The starting design is a 124-residue nanobody modelled against FeoA, an archaeal iron transport protein. It sits side-on, using its framework as well as its three binding loops, CDR1, CDR2 and CDR3.

Target sequence: MTMESPRSIDRDCSDDSSVGSSVPVAFLKKGEYGKVVNISGKREIKTYLEGLGFIRGTSVRIINNDSSGHILEVKGSRIAIDDGMAMKIMVSL

Starting design: EVQLVESGGGLVQPGGSLRLSCAASGRISSRGIMGWYRQAPGKGRELVAGISLSGGIKGYADSVKGRFTISRDNAKNTLYLQMNSLRPEDTAVYYCAFIERPSSSPGGGATAYWGQGTLVTVSS

Structure prediction before any mutation:
Amino acid sequence: MTMESPRSIDRDCSDDSSVGSSVPVAFLKKGEYGKVVNISGKREIKTYLEGLGFIRGTSVRIINNDSSGHILEVKGSRIAIDDGMAMKIMVSL
Amino acid sequence: EVQLVESGGGLVQPGGSLRLSCAASGRISSRGIMGWYRQAPGKGRELVAGISLSGGIKGYADSVKGRFTISRDNAKNTLYLQMNSLRPEDTAVYYCAFIERPSSSPGGGATAYWGQGTLVTVSS
């Protein structure tokens, strides 16, 4: 998550909440959609998931999220990921 | 309109426990997610734990897994966060959130409701 640097008493802005409206894709049910906002975690994981198509603005649909794992549809491809990675893909609903 | 009110924050020594509560007023639909987020000084707001309202799926940030437990009492419209084995790095303002999927608008319309926050300080 990117930390916001500039805060000023002169501006009295309350814009910290933008990141908090996103949820992990792991919480979505079969057939639901989300748009990628961010990927949390280490740079290596972020690079890997972005390479699979999970980049900001991309729509993701849940194909299956049962005990066998998470199968997601992104850019027309079906991608299987484990629970740990599904908790790192932050989406807006 | 949904309103969320957090309680249970305070000062606690390392290794201690706290239980946060989030009372929700108004109708909480099953098409959403409730969760706890936290913001430490100088850092962005991060997810701590969440629960899907339709399926009861729970998830935790790696930093709190095994120490924190999220739960919900549907009859009382209340979300809880049990925090055990607290560490100084858990010090933050904790926010309750309800994030509701829009009924008909793809891609732009989730409504997020936030509480005002409750401060948790872990210090000797």
């Amino acid at each position: 998550m990117t930390m916001e640097s500039p805060r000023s008493i002169d501006r009295d802005c309350s814009d910290d909440s933008s990141v908090g409206s996103s949820v992990p894709v792991a919480f979505l049910k079969k057939g639901e959609y989300g748009k990628v906002v961010n990927i949390s975690g280490k740079r290596e994981i972020k690079t890997y998931l972005e390479g699979l198509g999970f980049i900001r603005g991309t729509s993701v649909r849940i194909i299956n999220n049962d005990s066998s794992g998470h199968i997601l549809e992104v850019k027309g491809s079906r991608i299987a990921i484990d629970d740990g990675m599904a908790m790192k893909i932050m989406v807006s609903l | 309109e949904v309103q969320l009110v957090e309680s249970g924050g305070g000062l606690v020594q390392p290794g201690g426990s706290l239980r946060l509560s989030c009372a929700a007023s108004g109708r909480i639909s099953s098409r959403g997610i409730m969760g706890w987020y936290r913001q430490a000084p100088g850092k962005g707001r991060e997810l701590v734990a969440g629960i899907s309202l339709s399926g009861g799926i729970k998830g935790y940030a790696d930093s709190v897994k095994g120490r924190f437990t999220i739960s919900r009492d549907n009859a009382k419209n209340t979300l809880y966060l049990q925090m055990n084995s607290l560490r100084p790095e858990d010090t933050a303002v904790y926010y309750c959130a309800f994030i509701e999927r829009p009924s008909s608008s793809p891609g732009g319309g989730a409504t997020a409701y936030w509480g005002q926050g409750t401060l948790v300080t872990v210090s000797s």

Residues are numbered sequentially along each chain, without an antibody numbering scheme. The binder's Ile33 lies against target Val23 and Phe27, and its Ile57 also meets Phe27. In CDR3, Ile99 rests on target Ser21, while Arg101 and Ala110 reach the target's last residue, Leu93. The framework covers target Gly20, Ser22 and Pro24, and its Asp62 forms a salt bridge with target Lys88.

Every structure and outcome here comes from comparing computed models, and none is measured. All mutations are in the binder, and each mutant is compared with the parent sequence, the best design up to that point.

## Mutant 1: positions 50 and 99

Is G50R+I99F predicted to bring a gain, a loss or no change?

Result: A large predicted loss.

The model can no longer place the binder with confidence. In the parent, Gly50 in CDR2 grazes target Phe27 and Ile99 sits on target Ser21. Both replacements are bulkier and may crowd the interface, though either could be responsible.

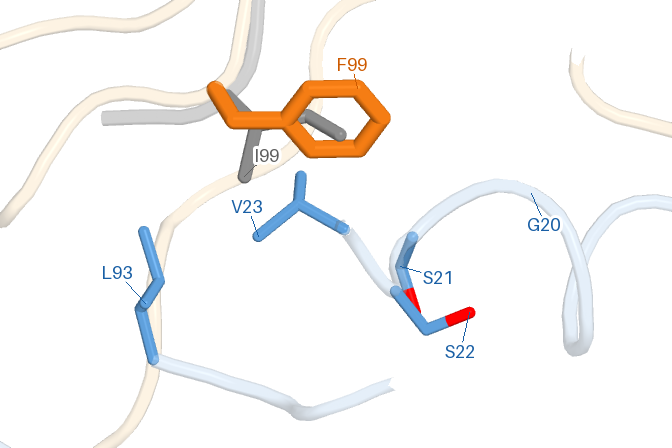
I99F laid onto the parent's pose near target Ser21, Val23 and Leu93, with the old side chain gray, the new one orange and target residues blue. The close-ups each come from a single predicted structure, whose polar contacts are dashed; only those that persist from model to model count as bonds in the text.

## Mutant 2: positions 57 and 101

Is predicted binding increased, decreased or unchanged by I57F+R101L?

Result: Essentially unchanged.

Phe57 extends the CDR2 contact from target Phe27 to Ala26 and Asp83. Leu101 keeps target Leu93 but cannot make arginine's hydrogen bond to the backbone of target Tyr33. The binder's Arg31 picks up a salt bridge with target Glu32, so gains and losses may cancel.

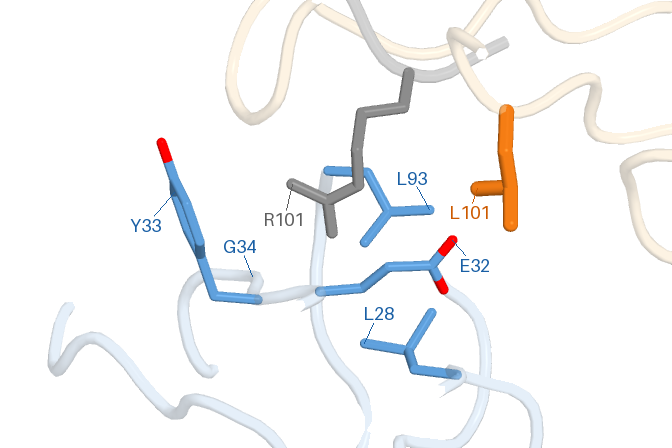
R101L near target Glu32, Tyr33 and Leu93.

## Mutant 3: positions 106 and 107

How does P106L+G107P change predicted affinity?

Result: Probably raises it.

Gly107 only skims target Leu93, whereas Pro107 lies against target Tyr33, and the binder's Gly108 gains a backbone hydrogen bond with Leu93. Proline suits aromatic rings and may also steady CDR3. Position 106 makes no lasting contact before or after, but could affect loop shape. This mutant becomes the parent sequence.

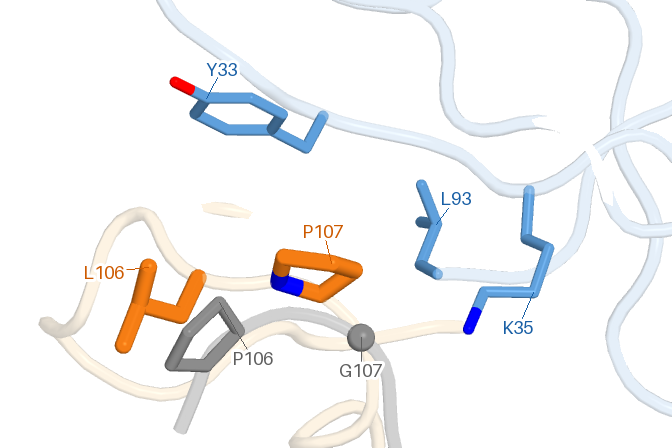
G107P and P106L with target Tyr33, Lys35 and Leu93.

## Mutant 4: positions 50 and 57

Would G50F+I57G be a gain or a loss in the model?

Result: A large loss of predicted binding.

No dependable pose emerges. In this parent, both CDR2 residues lightly touch target Phe27. Glycine removes the side chain at 57, while phenylalanine adds a ring at 50, where space may be short.

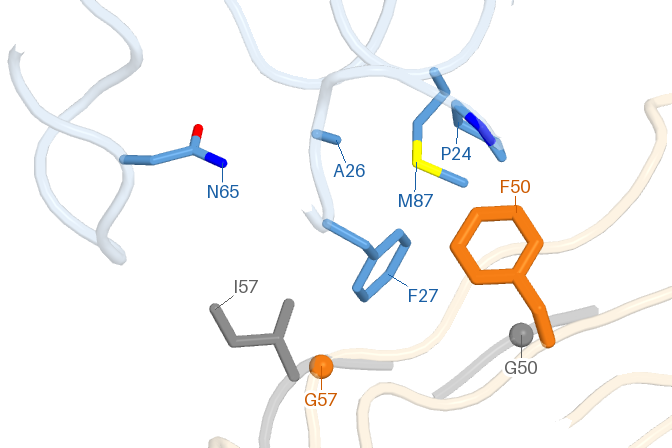
G50F and I57G near target Ala26, Phe27 and Asn65.

## Mutant 5: positions 50 and 109

What binding outcome is expected from G50Y+G109I?

Result: Severely impaired binding is predicted.

Gly109 in CDR3 brushes target Leu93 in the parent, and the mutant has no reliable placement. Arginine, phenylalanine and tyrosine at 50 have now all accompanied this outcome. Each has a different partner mutation, which suggests there is little room beside target Phe27.

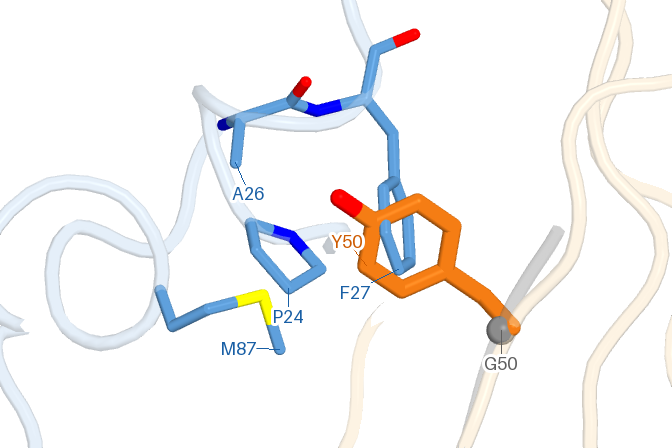
G50Y laid onto the parent's pose near target Pro24 and Phe27.

## Mutant 6: positions 33 and 112

Is I33V+A112D modelled as affinity-enhancing, affinity-reducing or affinity-neutral?

Result: About affinity-neutral.

Valine is one carbon shorter than isoleucine, yet still covers the hydrophobic target pair Val23 and Phe27. Asp112 stays at the margin in CDR3, glancing off target Ser17 and Ser21 with no salt bridge for its charge.

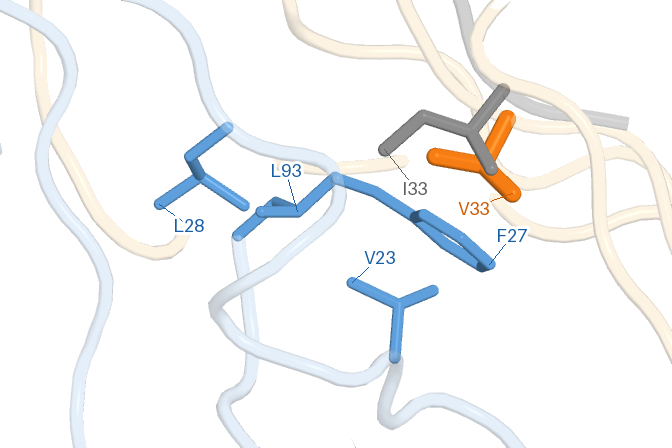
I33V beside target Val23 and Phe27.

## Mutant 7: positions 59 and 110

Does the model expect a gain, a loss or no change from G59R+A110G?

Result: A predicted loss.

Gly59 in CDR2 hardly reaches the target. Arg59 contacts target Ala26, Phe27 and Met87, hydrogen bonds to the Ala26 backbone and forms a salt bridge with Asp83. However, Gly110 gives up alanine's packing on target Leu93, which the binder's Ile99 now meets as the pose shifts. The new contacts may not repay that disturbance.

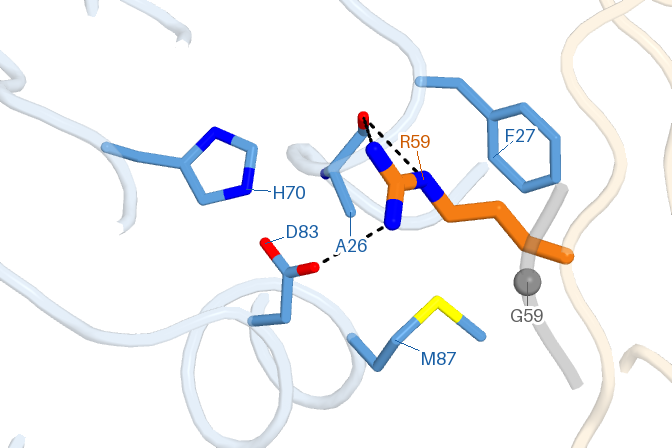
G59R among target Ala26, Phe27, Asp83 and Met87.

## Mutant 8: positions 54 and 107

Does S54L+P107S leave modelled binding increased, decreased or unchanged?

Result: Decreased.

Leu54 in CDR2 firms up a faint contact with target Lys29. Ser107, though, loses proline's contact with target Tyr33, the pose moves, and the binder's Gly108 no longer bonds to target Leu93. Both gains from mutant 3 vanish, supporting the inference that Pro107 organises this loop.

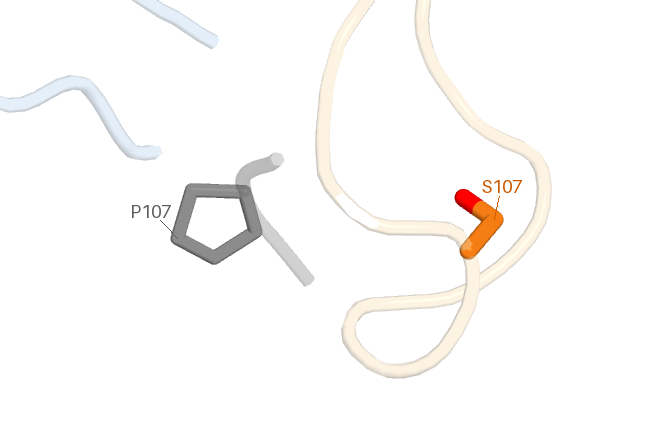
P107S, with the old binder laid onto the new pose and no target residue near enough to draw.

## Mutant 9: positions 105 and 110

What does S105T+A110R do to expected affinity?

Result: Probably lowers it.

Thr105 loses serine's light touch on target Gly31 and Tyr33. Arg110 keeps target Leu93 and adds a hydrogen bond to target Ser21, while the binder shifts and brings its Pro102 onto Leu93. These contacts do not clearly explain the drop.

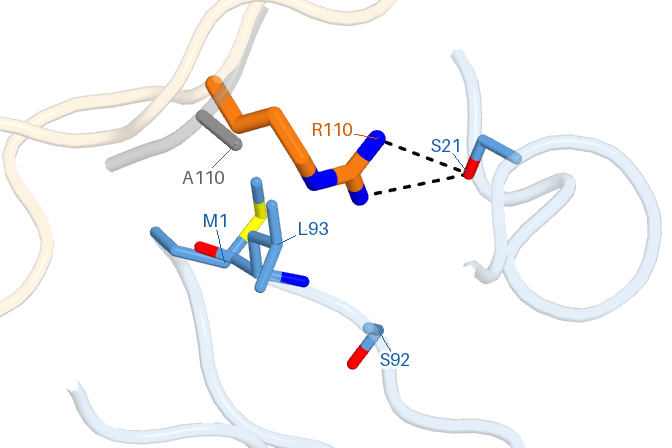
A110R near target Ser21 and Leu93.

## Mutant 10: positions 57 and 109

Would I57Y+G109S be a predicted gain or loss?

Result: Neither one.

Tyr57 turns glancing contacts into packing against target Ala26, Phe27 and Asp83, and hydrogen bonds to Asp83. Ser109 adds a backbone hydrogen bond with target Leu93. As in mutant 2, an aromatic ring fits at 57, but the added contacts bring no evident benefit.

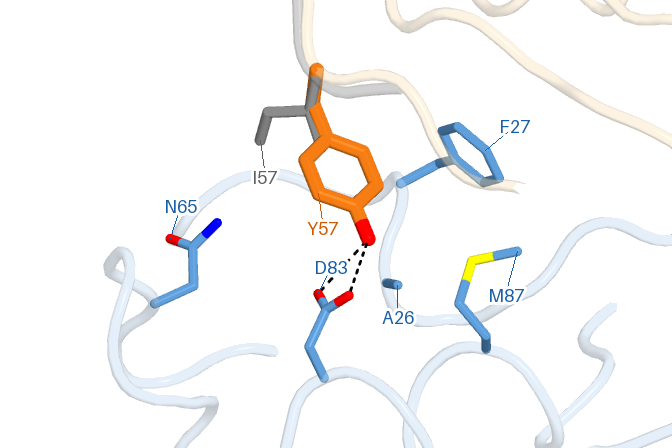
I57Y beside target Ala26, Phe27 and Asp83.

## Mutant 11: positions 101 and 108

How is binding predicted to fare with R101Y+G108W?

Result: Severely impaired.

The model finds no convincing pose. In this parent, Arg101 forms a salt bridge with target Glu32 and the Gly108 backbone bonds to target Leu93. Tyrosine removes the charge, and tryptophan may block a turn that glycine allows. Their effects cannot be separated.

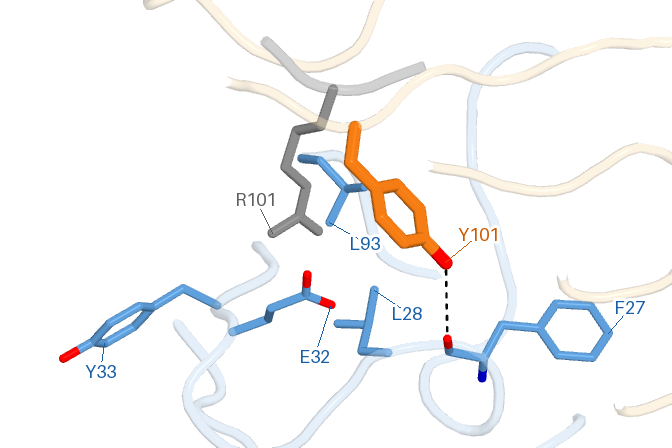
R101Y near target Glu32, Tyr33 and Leu93.

## Mutant 12: positions 57 and 108

Is I57V+G108T expected to be affinity-enhancing, affinity-reducing or affinity-neutral?

Result: Affinity-reducing.

Val57 settles on target Phe27, but Thr108 loses the backbone bond to target Leu93 and the pose changes. Together with mutant 11, this suggests that CDR3 relies on glycine's backbone freedom at 108.

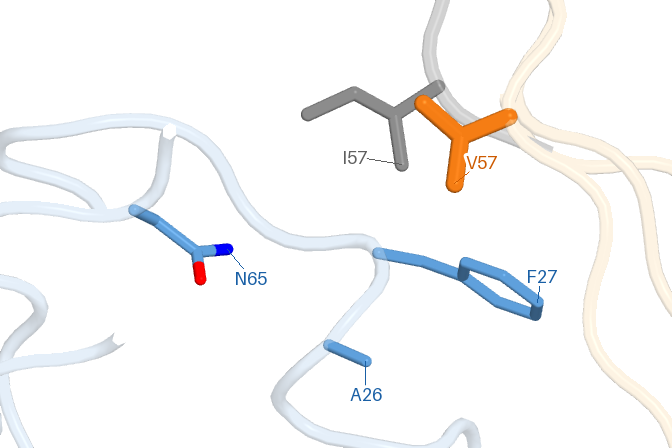
I57V with target Ala26, Phe27 and Asn65.

## Mutant 13: positions 33 and 99

Is the prediction for I33V+I99Y a gain, a loss or no change?

Result: A large predicted loss.

The binder's placement becomes uncertain. Val33 is tolerated in mutant 6, so suspicion falls on Tyr99. The parent's Ile99 fits against target Ser21 and Val23, where a ring may be too large. Phe99 in mutant 1 fits that reading.

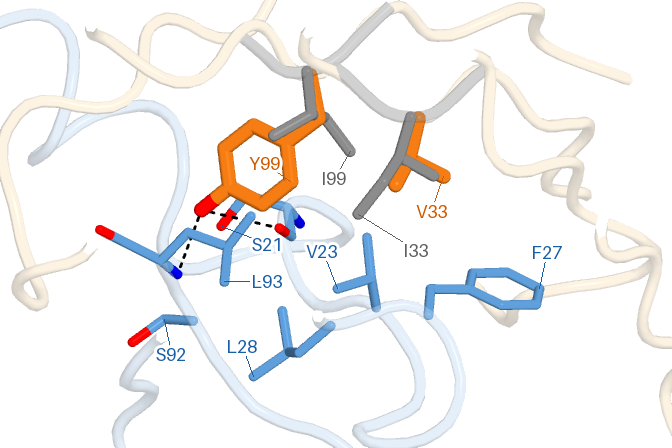
I99Y and I33V near target Ser21, Val23 and Phe27.

## Mutant 14: positions 33 and 105

With I33V+S105R, is computed binding increased, decreased or unchanged?

Result: Roughly unchanged.

Val33 again preserves the packing on target Val23 and Phe27. Arg105, like the serine before it, only grazes target Tyr33, and its charge finds no partner.

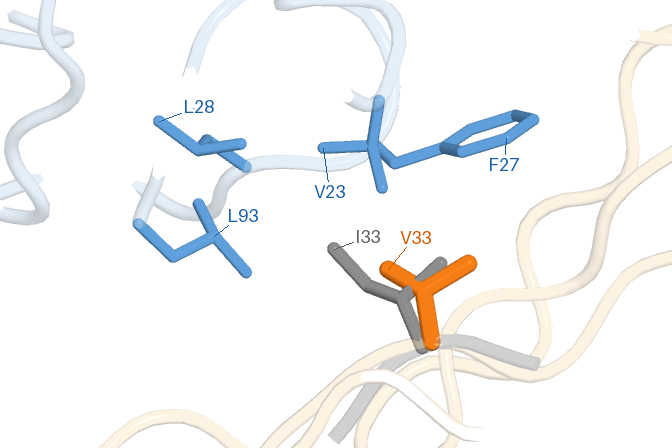
I33V with target Val23, Phe27 and Leu28.

## Mutant 15: positions 52 and 101

How does S52G+R101P change modelled affinity?

Result: Probably lowers it sharply.

No trustworthy pose remains. Gly52 removes a CDR2 side chain bordering target Phe27. Pro101 cannot keep the salt bridge to target Glu32 and restricts the CDR3 backbone. Leucine is tolerated here in mutant 2, on an earlier parent, so lost charge may not be the whole explanation.

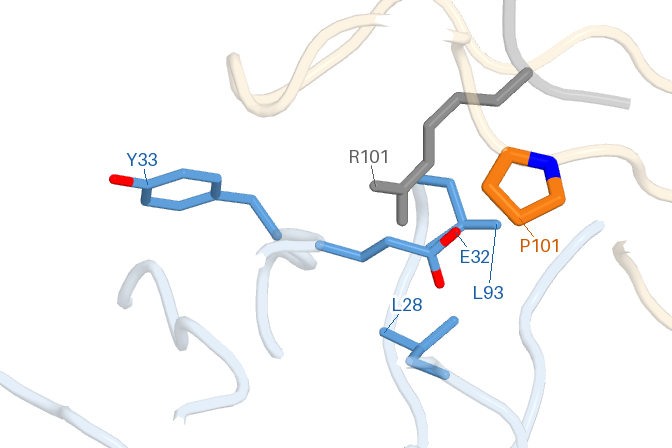
R101P near target Glu32, Tyr33 and Leu93.

## Mutant 16: positions 57 and 59

Would the model call I57L+G59R a gain or a loss?

Result: A loss.

Leu57 remains loosely against target Ala26 and Phe27. Arg59 again meets target Phe27 and Met87 and pairs with Asp83, but the binder's Arg101 loses its packing on target Glu32. Both mutants carrying Arg59 fall behind, so reaching Asp83 from here may cost fit elsewhere.

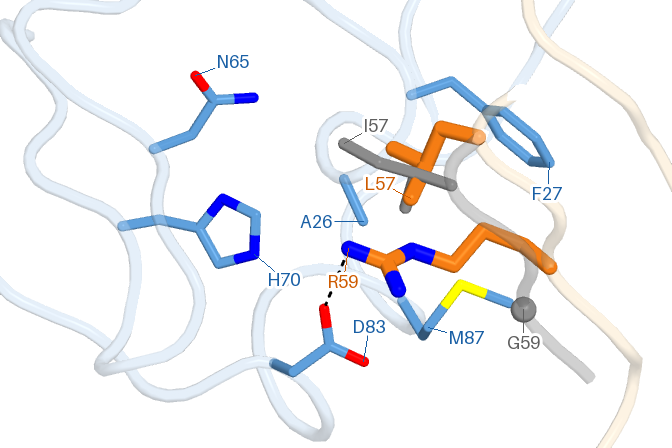
G59R and I57L near target Phe27, Asp83 and Met87.

## Mutant 17: positions 52 and 55

What is the predicted binding outcome of S52A+G55W?

Result: Improved binding.

Ala52 packs against target Phe27, which serine only brushes, and its methyl group suits that nonpolar ring. Gly55 has no stable contact, whereas Trp55 spreads across target Lys29 and Asn65 as the pose adjusts. Both CDR2 mutations plausibly help, and this mutant becomes the parent sequence.

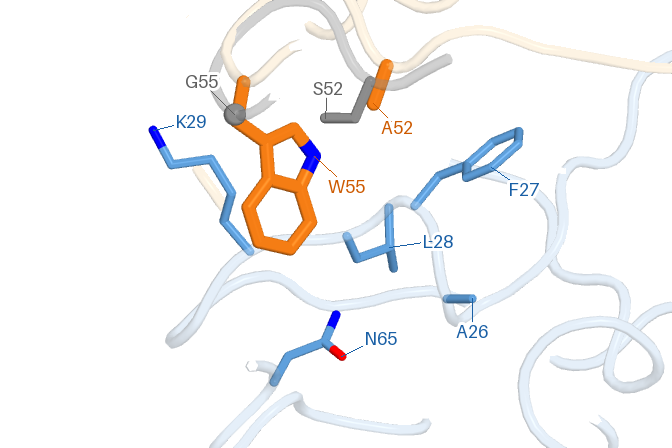
G55W and S52A with target Phe27, Lys29 and Asn65.

## Mutant 18: positions 55 and 105

Does the model class W55G+S105L as affinity-enhancing, affinity-reducing or affinity-neutral?

Result: Affinity-reducing.

Restoring Gly55 gives up the contacts with target Lys29 and Asn65. In this parent, Ser105 lies against target Glu32 and shares a backbone hydrogen bond with target Tyr33, and Leu105 keeps neither. With both loops losing contacts, the drop cannot be assigned to tryptophan's removal alone.

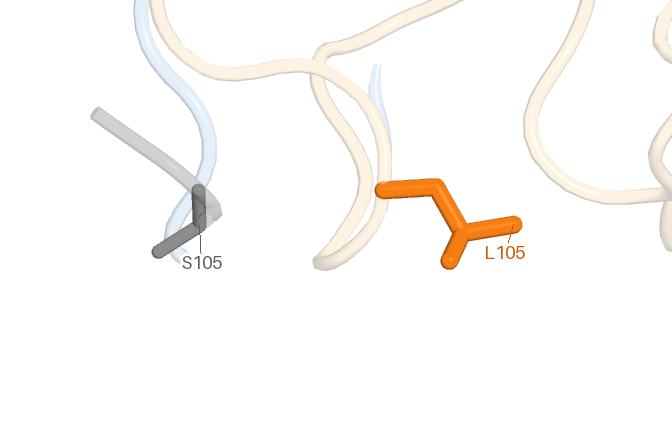
S105L, with the old binder laid onto the new pose and no target residue within drawing range.

## Mutant 19: positions 33 and 57

Should we predict a gain, a loss or no change from I33V+I57R?

Result: A predicted gain.

Val33 keeps isoleucine's contacts. Arg57 still lies along target Phe27, and its charged tip adds a salt bridge with target Asp83. Since I33V appears in two neutral mutants, arginine is the likelier contributor, although it is never tried alone. Both mutations are kept.

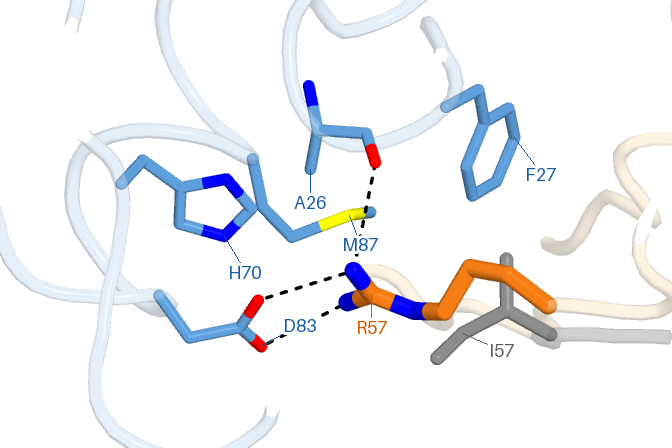
I57R beside target Phe27 and Asp83.

## What this target wants

Mutant 19 is the best design overall, carrying I33V+S52A+G55W+I57R+P106L+G107P. Its predicted binding is far better than the start's, though confidence in the modelled interface is only moderate.

Final design: EVQLVESGGGLVQPGGSLRLSCAASGRISSRGVMGWYRQAPGKGRELVAGIALSWGRKGYADSVKGRFTISRDNAKNTLYLQMNSLRPEDTAVYYCAFIERPSSSLPGGATAYWGQGTLVTVSS

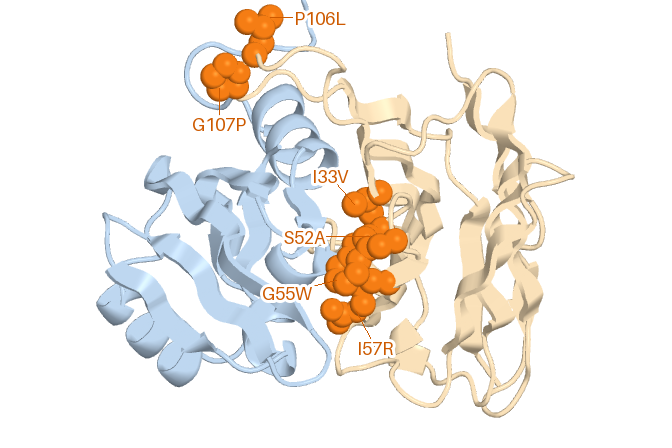
The final complex, with the target pale blue, the binder pale orange and side chains that differ from the start as orange spheres.

The predictions favor surrounding target Phe27 with a branched hydrophobic residue at binder position 33, alanine at 52, tryptophan at 55 and arginine at 57. Trp55 also covers target Lys29 and Asn65 and hydrogen bonds to the Phe27 backbone, while Arg57 answers the negative charge of target Asp83.

In CDR3, they favor Ile99 against target Ser21, Arg101 paired with target Glu32, Pro107 on target Tyr33, a flexible Gly108, and Ala110 against target Leu93. The framework supports these loops, with Arg45, Trp114, Tyr37 and Leu47 meeting target Val19, Gly20, Ser22 and Pro24 respectively, and Asp62 paired with target Lys88.

The models argue against bulk at binder position 50, aromatic rings at 99, arginine at 59, tyrosine or proline at 101, and replacing Pro107 or Gly108. These are inferences from paired mutations. Across them, the predictions favor new contacts that leave CDR3's hold on the target intact.